The target is the UPF0102 protein AUJ89_02515, from an unclassified member of Candidatus Omnitrophota.

Target sequence: MAKTKEVGRWAECIAAHFLNIKGFKILSRNFNTRFGEIDIVAQGDGVIAFVEVRFRGKGSYLLPEETITYKKQQRIKTAASIYMNSFDLTDANVRFDVICVSKDKWFMLPNVRHIVDAF

Starting minibinder: QFARRLRLYEDGFTYYVDDTDDPELREQQFLLFAAFLGLLPLVRAGRFDEAERQAERVAEEARRRGFNERIVARALRRFREFVRRVRRQ

Predicted structure:
């Protein structure tokens, strides 16, 4: 449990900083509602990007971005609608991205994949 | 256009990424920061010598991949300064 939470926190931190160096402004991290949650909300590329962060360890059977179920996608879209209404952003263009963080070895240089407009 | 510094900060570890026109150099700085963040659990657990050994391995890996030597040296020095600071507390 602690290792899973720690890895998830690390991956989310990495994804947020990755977006920062790409010129995105981080608007929110871990936006939670009763109906869904969003890992990162970021503004850049002319859009509000709602970003799901996935971690793939060495030896993973499936790529994380390949396992985002329709149900999970709908939960993210519902949370995004709530976010947009709460912050009066209903006129903004929106996009749903995935950032997959992976590593070949523990404590080594990570690999970051940004899948734009993933769903 | 002008080089600006982006401040990256997690759990007391501060690292600056120069905002340069060379995206490869920006990525190198980011990847080193990301790797050193992965060592913070060792620092929190008081495993300072292990954290420093692993940081040196990260630097060696970056050098093997052709990372800019000044970037690698600065990143390693910043992390060692952080470890020393925590160790004194």
């Amino acid at each position: 449990m602690a290792k899973t939470k720690e890895v998830g926190r690390w991956a989310e931190c990495i994804a947020a900083h990755f977006l920062n160096i790409k010129g995105f402004k981080i608007l929110s991290r871990n936006f939670n509602t009763r109906f869904g949650e969003i890992d990162i909300v970021a503004q850049g590329d002319g859009v509000i990007a709602f970003v799901e962060v996935r971690f793939r360890g060495k030896g993973s059977y499936l790529l994380p971005e390949e396992t985002i179920t329709y149900k999970k996608q709908q939960r993210i879209k519902t949370a995004a609608s709530i976010y947009m209404n709460s912050f009066d952003l209903t006129d903004a263009n929106v996009r749903f991205d995935v950032i997959c963080v992976s590593k070949d070895k523990w404590f080594m240089l990570p690999n970051v994949r940004h899948i734009v407009d993933a769903f | 256009q002008f080089a600006r510094r982006l401040r990256l900060y997690e759990d007391g570890f501060t690292y600056y990424v120069d905002d340069t026109d060379d995206p490869e150099l920006r990525e190198q700085q980011f990847l080193l920061f990301a790797a050193f963040l992965g060592l913070l659990p060792l620092v929190r657990a008081g495993r300072f010598d292990e954290a420093e050994r692993q940081a040196e391995r990260v630097a060696e890996e970056a050098r093997r991949r052709g990372f800019n030597e000044r970037i690698v040296a600065r990143a390693l020095r910043r992390f060692r300064e952080f470890v020393r600071r925590v160790r004194r507390q």

All structures and binding outcomes here are computational estimates, and none has been measured.

The first mutant is F30→T, in the binder's first helix, where the phenylalanine lies against target I14, H17, F18, I21 and V112. Per the model, the swap probably impairs recognition of the target, so the starting design remains the running best. Threonine reaches only H17 and I21 of that group, and its hydroxyl may be a poor match for a largely nonpolar patch.

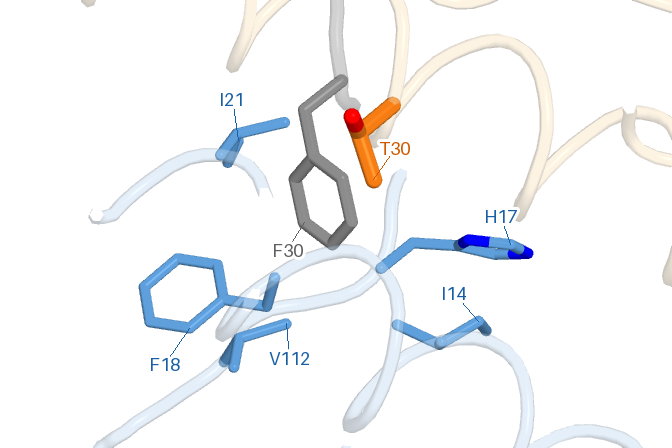
F30→T beside target I14, H17, F18, I21 and V112, with the old side chain gray, the new one orange and target residues blue. Throughout, dashed lines are the polar contacts of just the one model drawn; the text goes by what most predictions agree on, which may be fewer bonds.

G38→A changes a first-helix glycine that only grazes target W10. The predicted binding verdict is favorable, and the swap is carried forward. The new methyl group rests on W10, while binder V58 and E61 gain contacts with the target loop at F107 and M108, and binder L39 leaves F107. Alanine may both fill a small gap and steady the helix.

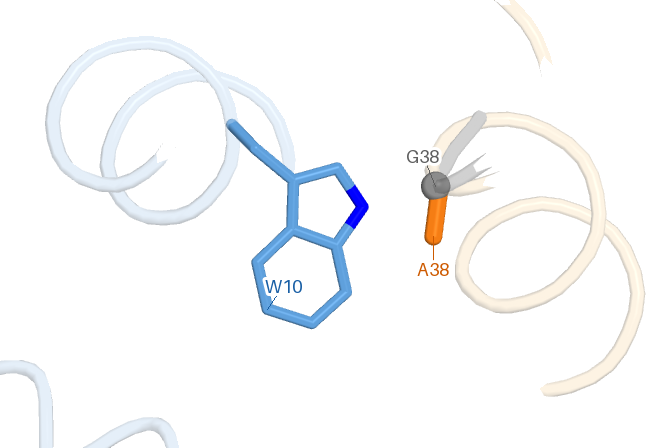
G38→A beside target W10.

Next door, L37→A shortens a leucine in light contact with target W10, C13 and I14. Should the binder carry this swap, its affinity is expected to fall sharply, so leucine stays. The model cannot place the mutant on the target with confidence. Despite its light contacts, leucine may supply nonpolar bulk that this design needs near W10.

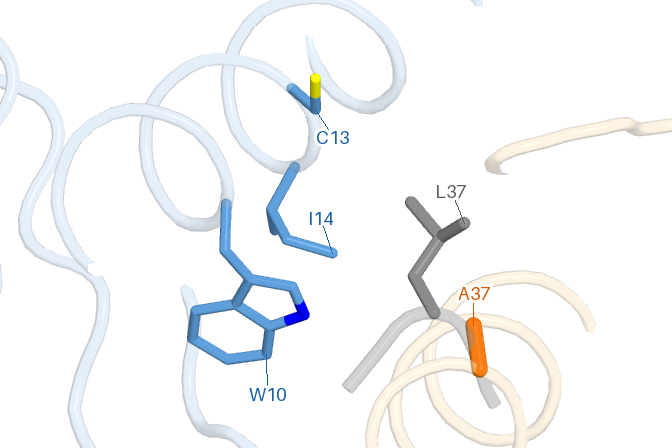
L37→A beside target W10, C13 and I14.

F30→V again replaces the ring spanning target I14, H17, F18, I21 and V112. Relative to the running best, this mutant is predicted to bind better, and it takes over. Valine keeps only H17 and I21; binder E27 gains target F18, and binder L37 replaces A38 against target W10. Threonine has a similar shape and the same partners, so valine's nonpolar character may be the difference, though only the valine mutant also carries A38.

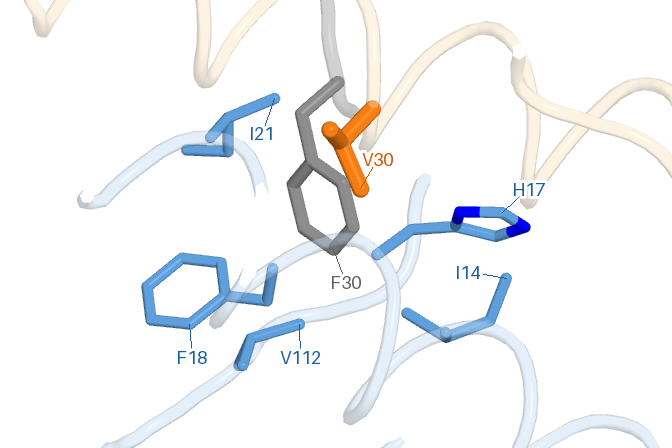
F30→V beside target I14, H17, F18, I21 and V112.

L37→A is now tried alongside V30, with the leucine resting squarely on target W10. With alanine in place, the modelled binder appears to underperform the running best by a wide margin, and the swap is dropped. Alanine scarcely reaches W10, and binder L6, E10 and Q54 lose target I21, C13 and M108, respectively. Leaving W10 poorly covered may loosen the wider interface.

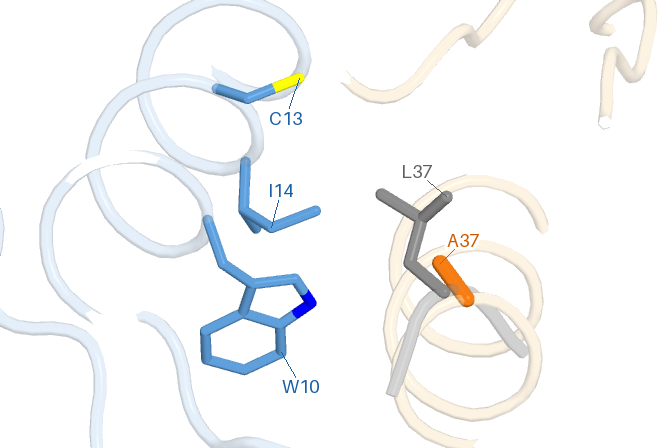
L37→A with target W10, C13 and I14 in view.

R26→I replaces a first-helix arginine that leans on target I21 and hydrogen-bonds to its backbone. Per the model, it probably impairs recognition severely, so arginine is kept. Isoleucine still meets I21, but its side chain cannot donate a hydrogen bond. Binder V30 also loses target H17 while binder R57 gains target M108, suggesting that the binder sits differently without the long, polar arginine.

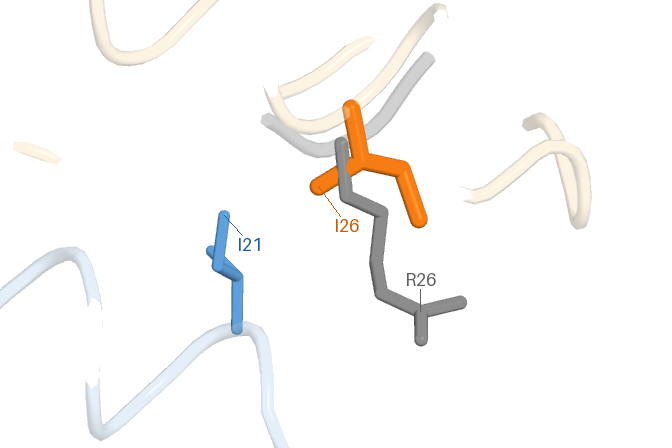
R26→I beside target I21.

E27→D shortens the neighboring glutamate, which lies against target F18. Here the computed binding verdict is unfavorable, and the running best stands. Aspartate forms a salt bridge with target K22 but gives up F18, and binder L37 comes off target W10. The exposed charge pair probably does not repay the lost packing.

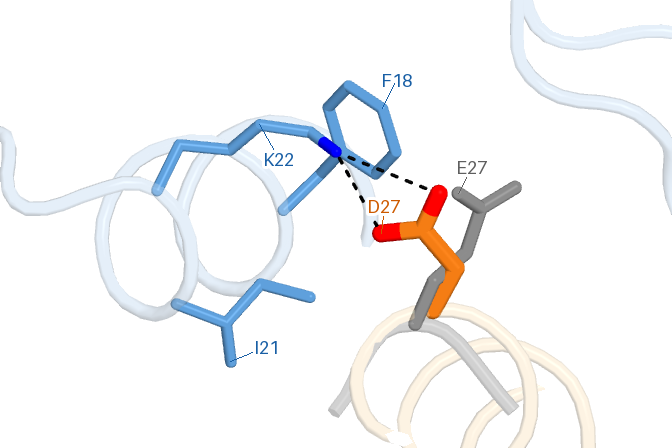
E27→D beside target F18, I21 and K22.

The next mutant combines E10→F, V30→F and L37→A. Binder E10, on the first strand, touches target C13, while V30 meets target H17 and I21, and L37 meets target W10. Should the binder carry all three, its affinity is predicted to rise, and this becomes the running best. F10 spreads across target R9, W10 and C13, F30 recovers its broad patch, and A37 only brushes W10. Binder V17, F33 and A38 gain target I21, I14 and W10, respectively, while binder R26 loses its hydrogen bond and E27 leaves target F18.

This sequence differs from the first L37→A mutant only by E10→F, which isolates that swap as the rescue. The ring plausibly supplies the cover over target W10 that leucine otherwise provides. Whether the other two swaps add to the gain is unresolved.

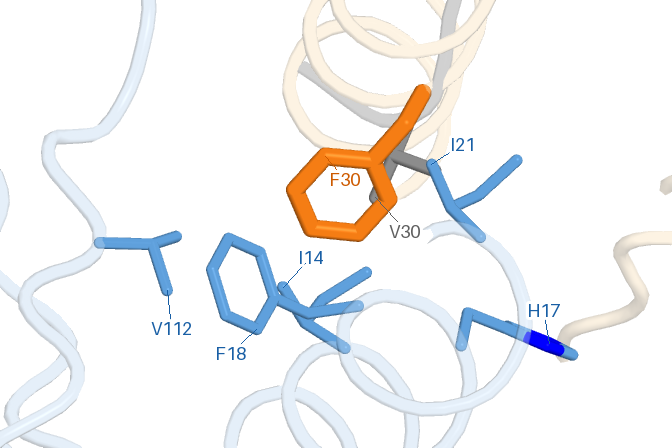
V30→F beside target I14, H17, F18, I21 and V112.

A37→E puts a charge where alanine skims target W10. Relative to the running best, it is predicted to bind far worse and is set aside. No reliable bound arrangement emerges. A likely reason is the cost of stripping water from a carboxylate in these nonpolar surroundings.

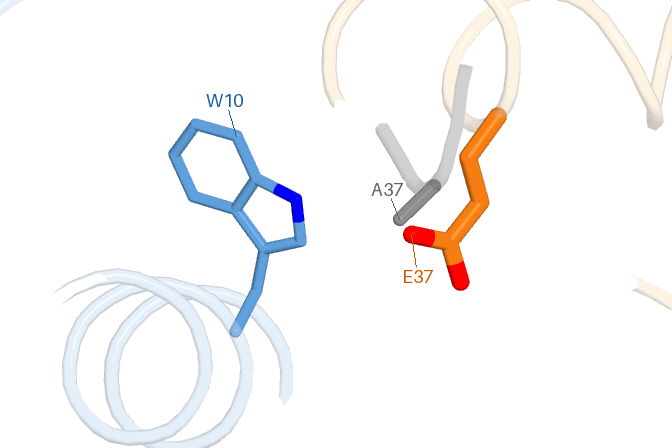
A37→E beside target W10.

F10→I, A38→L and R65→W come together. Binder F10 covers target R9, W10 and C13, A38 touches W10, and R65, in the second helix, rests on target L109. With these in place, the modelled binder appears to fall far short of the running best, and none is kept. I10 trades target R9 for I14, L38 moves onto target I14, K103 and P110, and W65 stays on L109. Despite new contacts elsewhere, binder A34 loses target P110 and its backbone hydrogen bond to W10. The larger residue at 38 may displace the helix, but no single swap can be blamed.

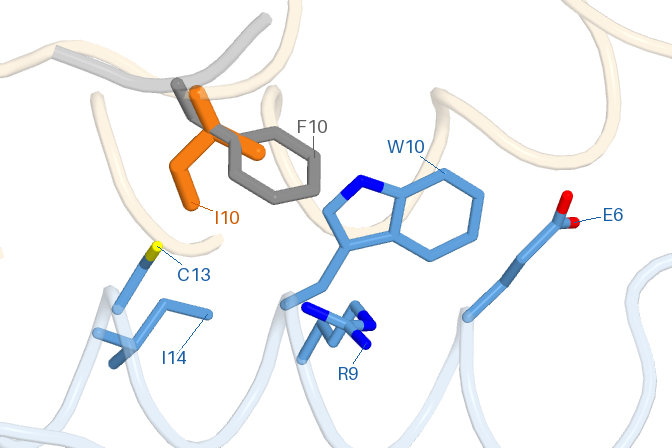
F10→I beside target E6, R9, W10, C13 and I14.

F10→R alone replaces the binder ring over target R9, W10 and C13. Per the model, recognition of the target probably suffers greatly, and phenylalanine stays. The mutant's position is too uncertain to assign contacts. Arginine removes the aromatic cover and would bring a positive charge near target R9, either of which could account for the loss.

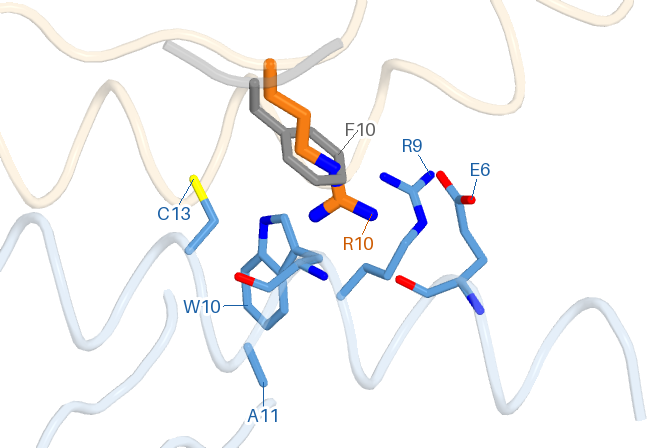
F10→R laid onto the earlier design's pose, near target E6, R9, W10, A11 and C13.

F10→P exchanges that same ring, with the same target partners, for proline. The predicted verdict is strongly unfavorable, leaving the running best unchanged. Again the model finds no convincing complex. Proline probably cannot cover target W10 as phenylalanine does, and its constrained backbone, lacking an amide hydrogen, may distort the strand.

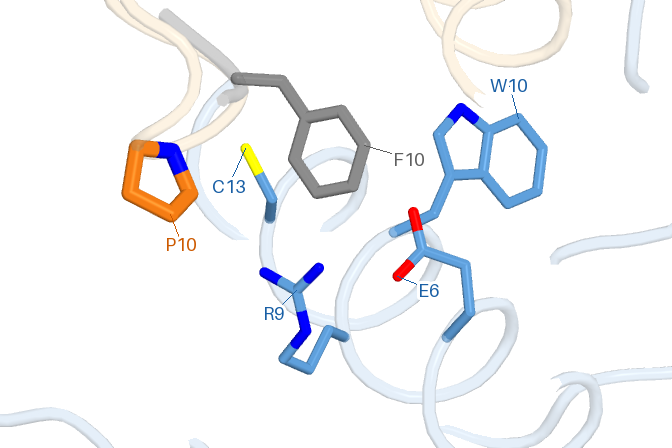
F10→P laid onto the earlier design's pose, near target E6, R9, W10 and C13.

Another mutant joins D11→L, A35→I and Q54→F. Binder D11, in a loop, forms a salt bridge with target R9 close to the like-charged E6; first-helix A35 touches target L109; and second-helix Q54 grazes target M108. Should the binder carry this set, its affinity is expected to drop steeply, so it is not adopted. L11 has no lasting partner, I35 contacts the target loop from W106 to P110, and F54 meets target F107. Binder A34 loses target P110, and R57 and V58 lose target M108. The missing salt bridge or the rearranged loop contacts could be responsible.

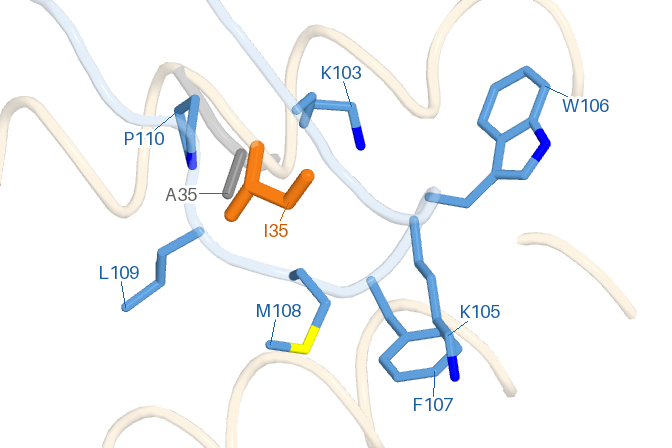
A35→I beside target K103 and the stretch from K105 to P110.

L8→M alters a first-strand leucine lying against target H17. Relative to the running best, the mutant is predicted to bind about the same, and leucine is retained. Methionine holds the H17 contact, although binder L6 slips off target N20. Either medium-sized nonpolar side chain seems adequate here.

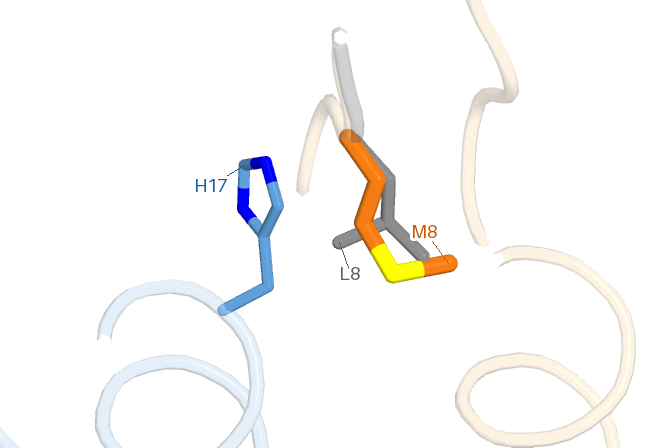
L8→M beside target H17.

D11→E, A35→R and R44→K are tried together. Binder D11 pairs with target R9, A35 touches target L109, and first-helix R44 pairs with target E6 while lying near R9. With these swaps in place, the modelled binder appears to trail the running best badly, and all are dropped. It has no dependable placement on the target. Arginine may be too large and polar beside L109, or the two charge-preserving swaps may upset salt-bridge geometry; their effects cannot be separated.

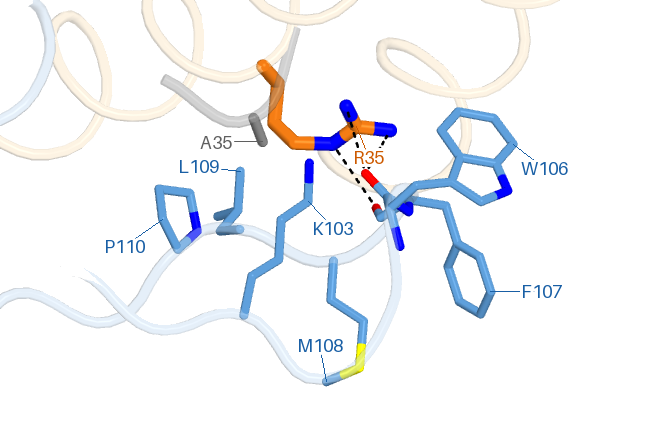
A35→R beside target K103 and the stretch from W106 to P110.

P41→N replaces a first-helix proline at the edge of contact with target E6. Per the model, it probably leaves recognition intact, and the running best keeps its proline. Asparagine is just as marginal against E6, which suggests that neither side chain contributes much to the interface.

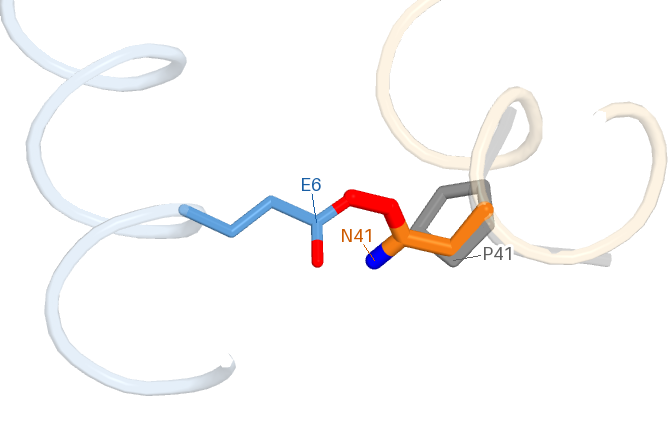
P41→N beside target E6.

E27→Q, F33→Y and R44→F all lie in the binder's first helix. E27 and R44 form salt bridges with target K22 and E6, respectively, and F33 sits against target I14 and H17. For this combination, the computed binding verdict is heavily unfavorable, and it is not carried forward. The model yields no trustworthy bound structure. Removing both charges could explain this, as could adding a hydroxyl near I14, but none of the swaps is tested alone.

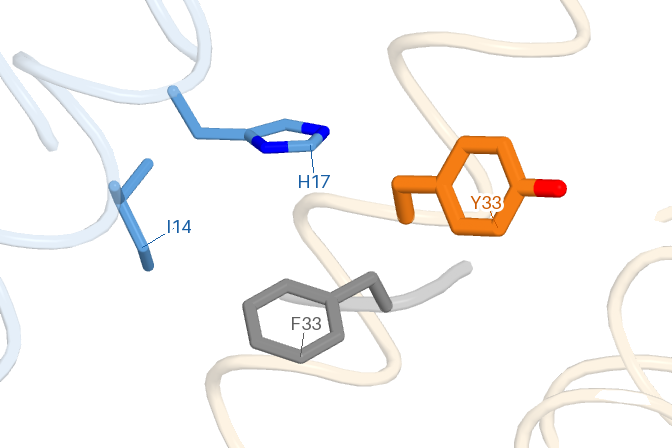
F33→Y beside target I14 and H17.

The overall best comes from the E10→F, V30→F and L37→A mutant and is predicted to bind far better than the start, with a confidently modelled interface. Because position 30 returns to phenylalanine, its net changes are E10→F, L37→A and G38→A.

Final sequence: QFARRLRLYFDGFTYYVDDTDDPELREQQFLLFAAFAALLPLVRAGRFDEAERQAERVAEEARRRGFNERIVARALRRFREFVRRVRRQ

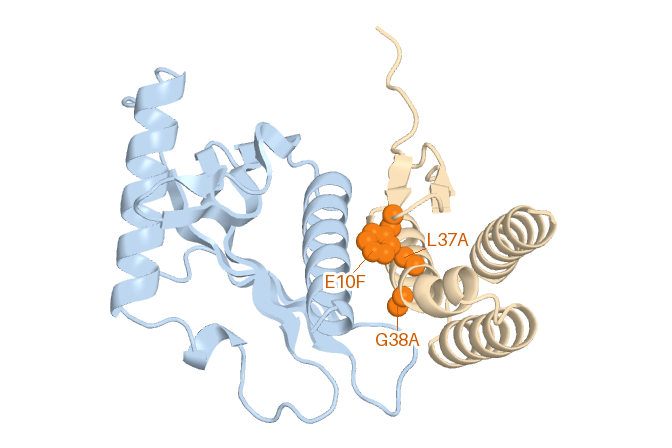
The whole final complex, with the target pale blue, the binder pale orange and the side chains changed from the start as orange spheres.

The predictions favor a binder that gives target W10 and its neighbors nonpolar cover. Phenylalanine at binder position 10 with alanines at 37 and 38 is the best arrangement tried; without that ring, leucine at 37 is strongly preferred to alanine. Farther along the target helix, around I14, H17 and I21, the favored binder has phenylalanine or valine at 30, supported by F33, R26 and leucine or methionine at 8. It keeps small residues at 34 and 35, and A34's backbone hydrogen-bonds to target W10. Binder R57, V58, E61, R65 and F67 line the target loop from F107 to L109, while D11, E27 and R44 pair with target R9, K22 and E6.

The predictions disfavor threonine at binder position 30, glutamate at 37, arginine or proline at 10, isoleucine at 26 and aspartate at 27. They also count against bulky residues at 35 or 38 and against removing the salt bridges, though that evidence comes only from combined swaps.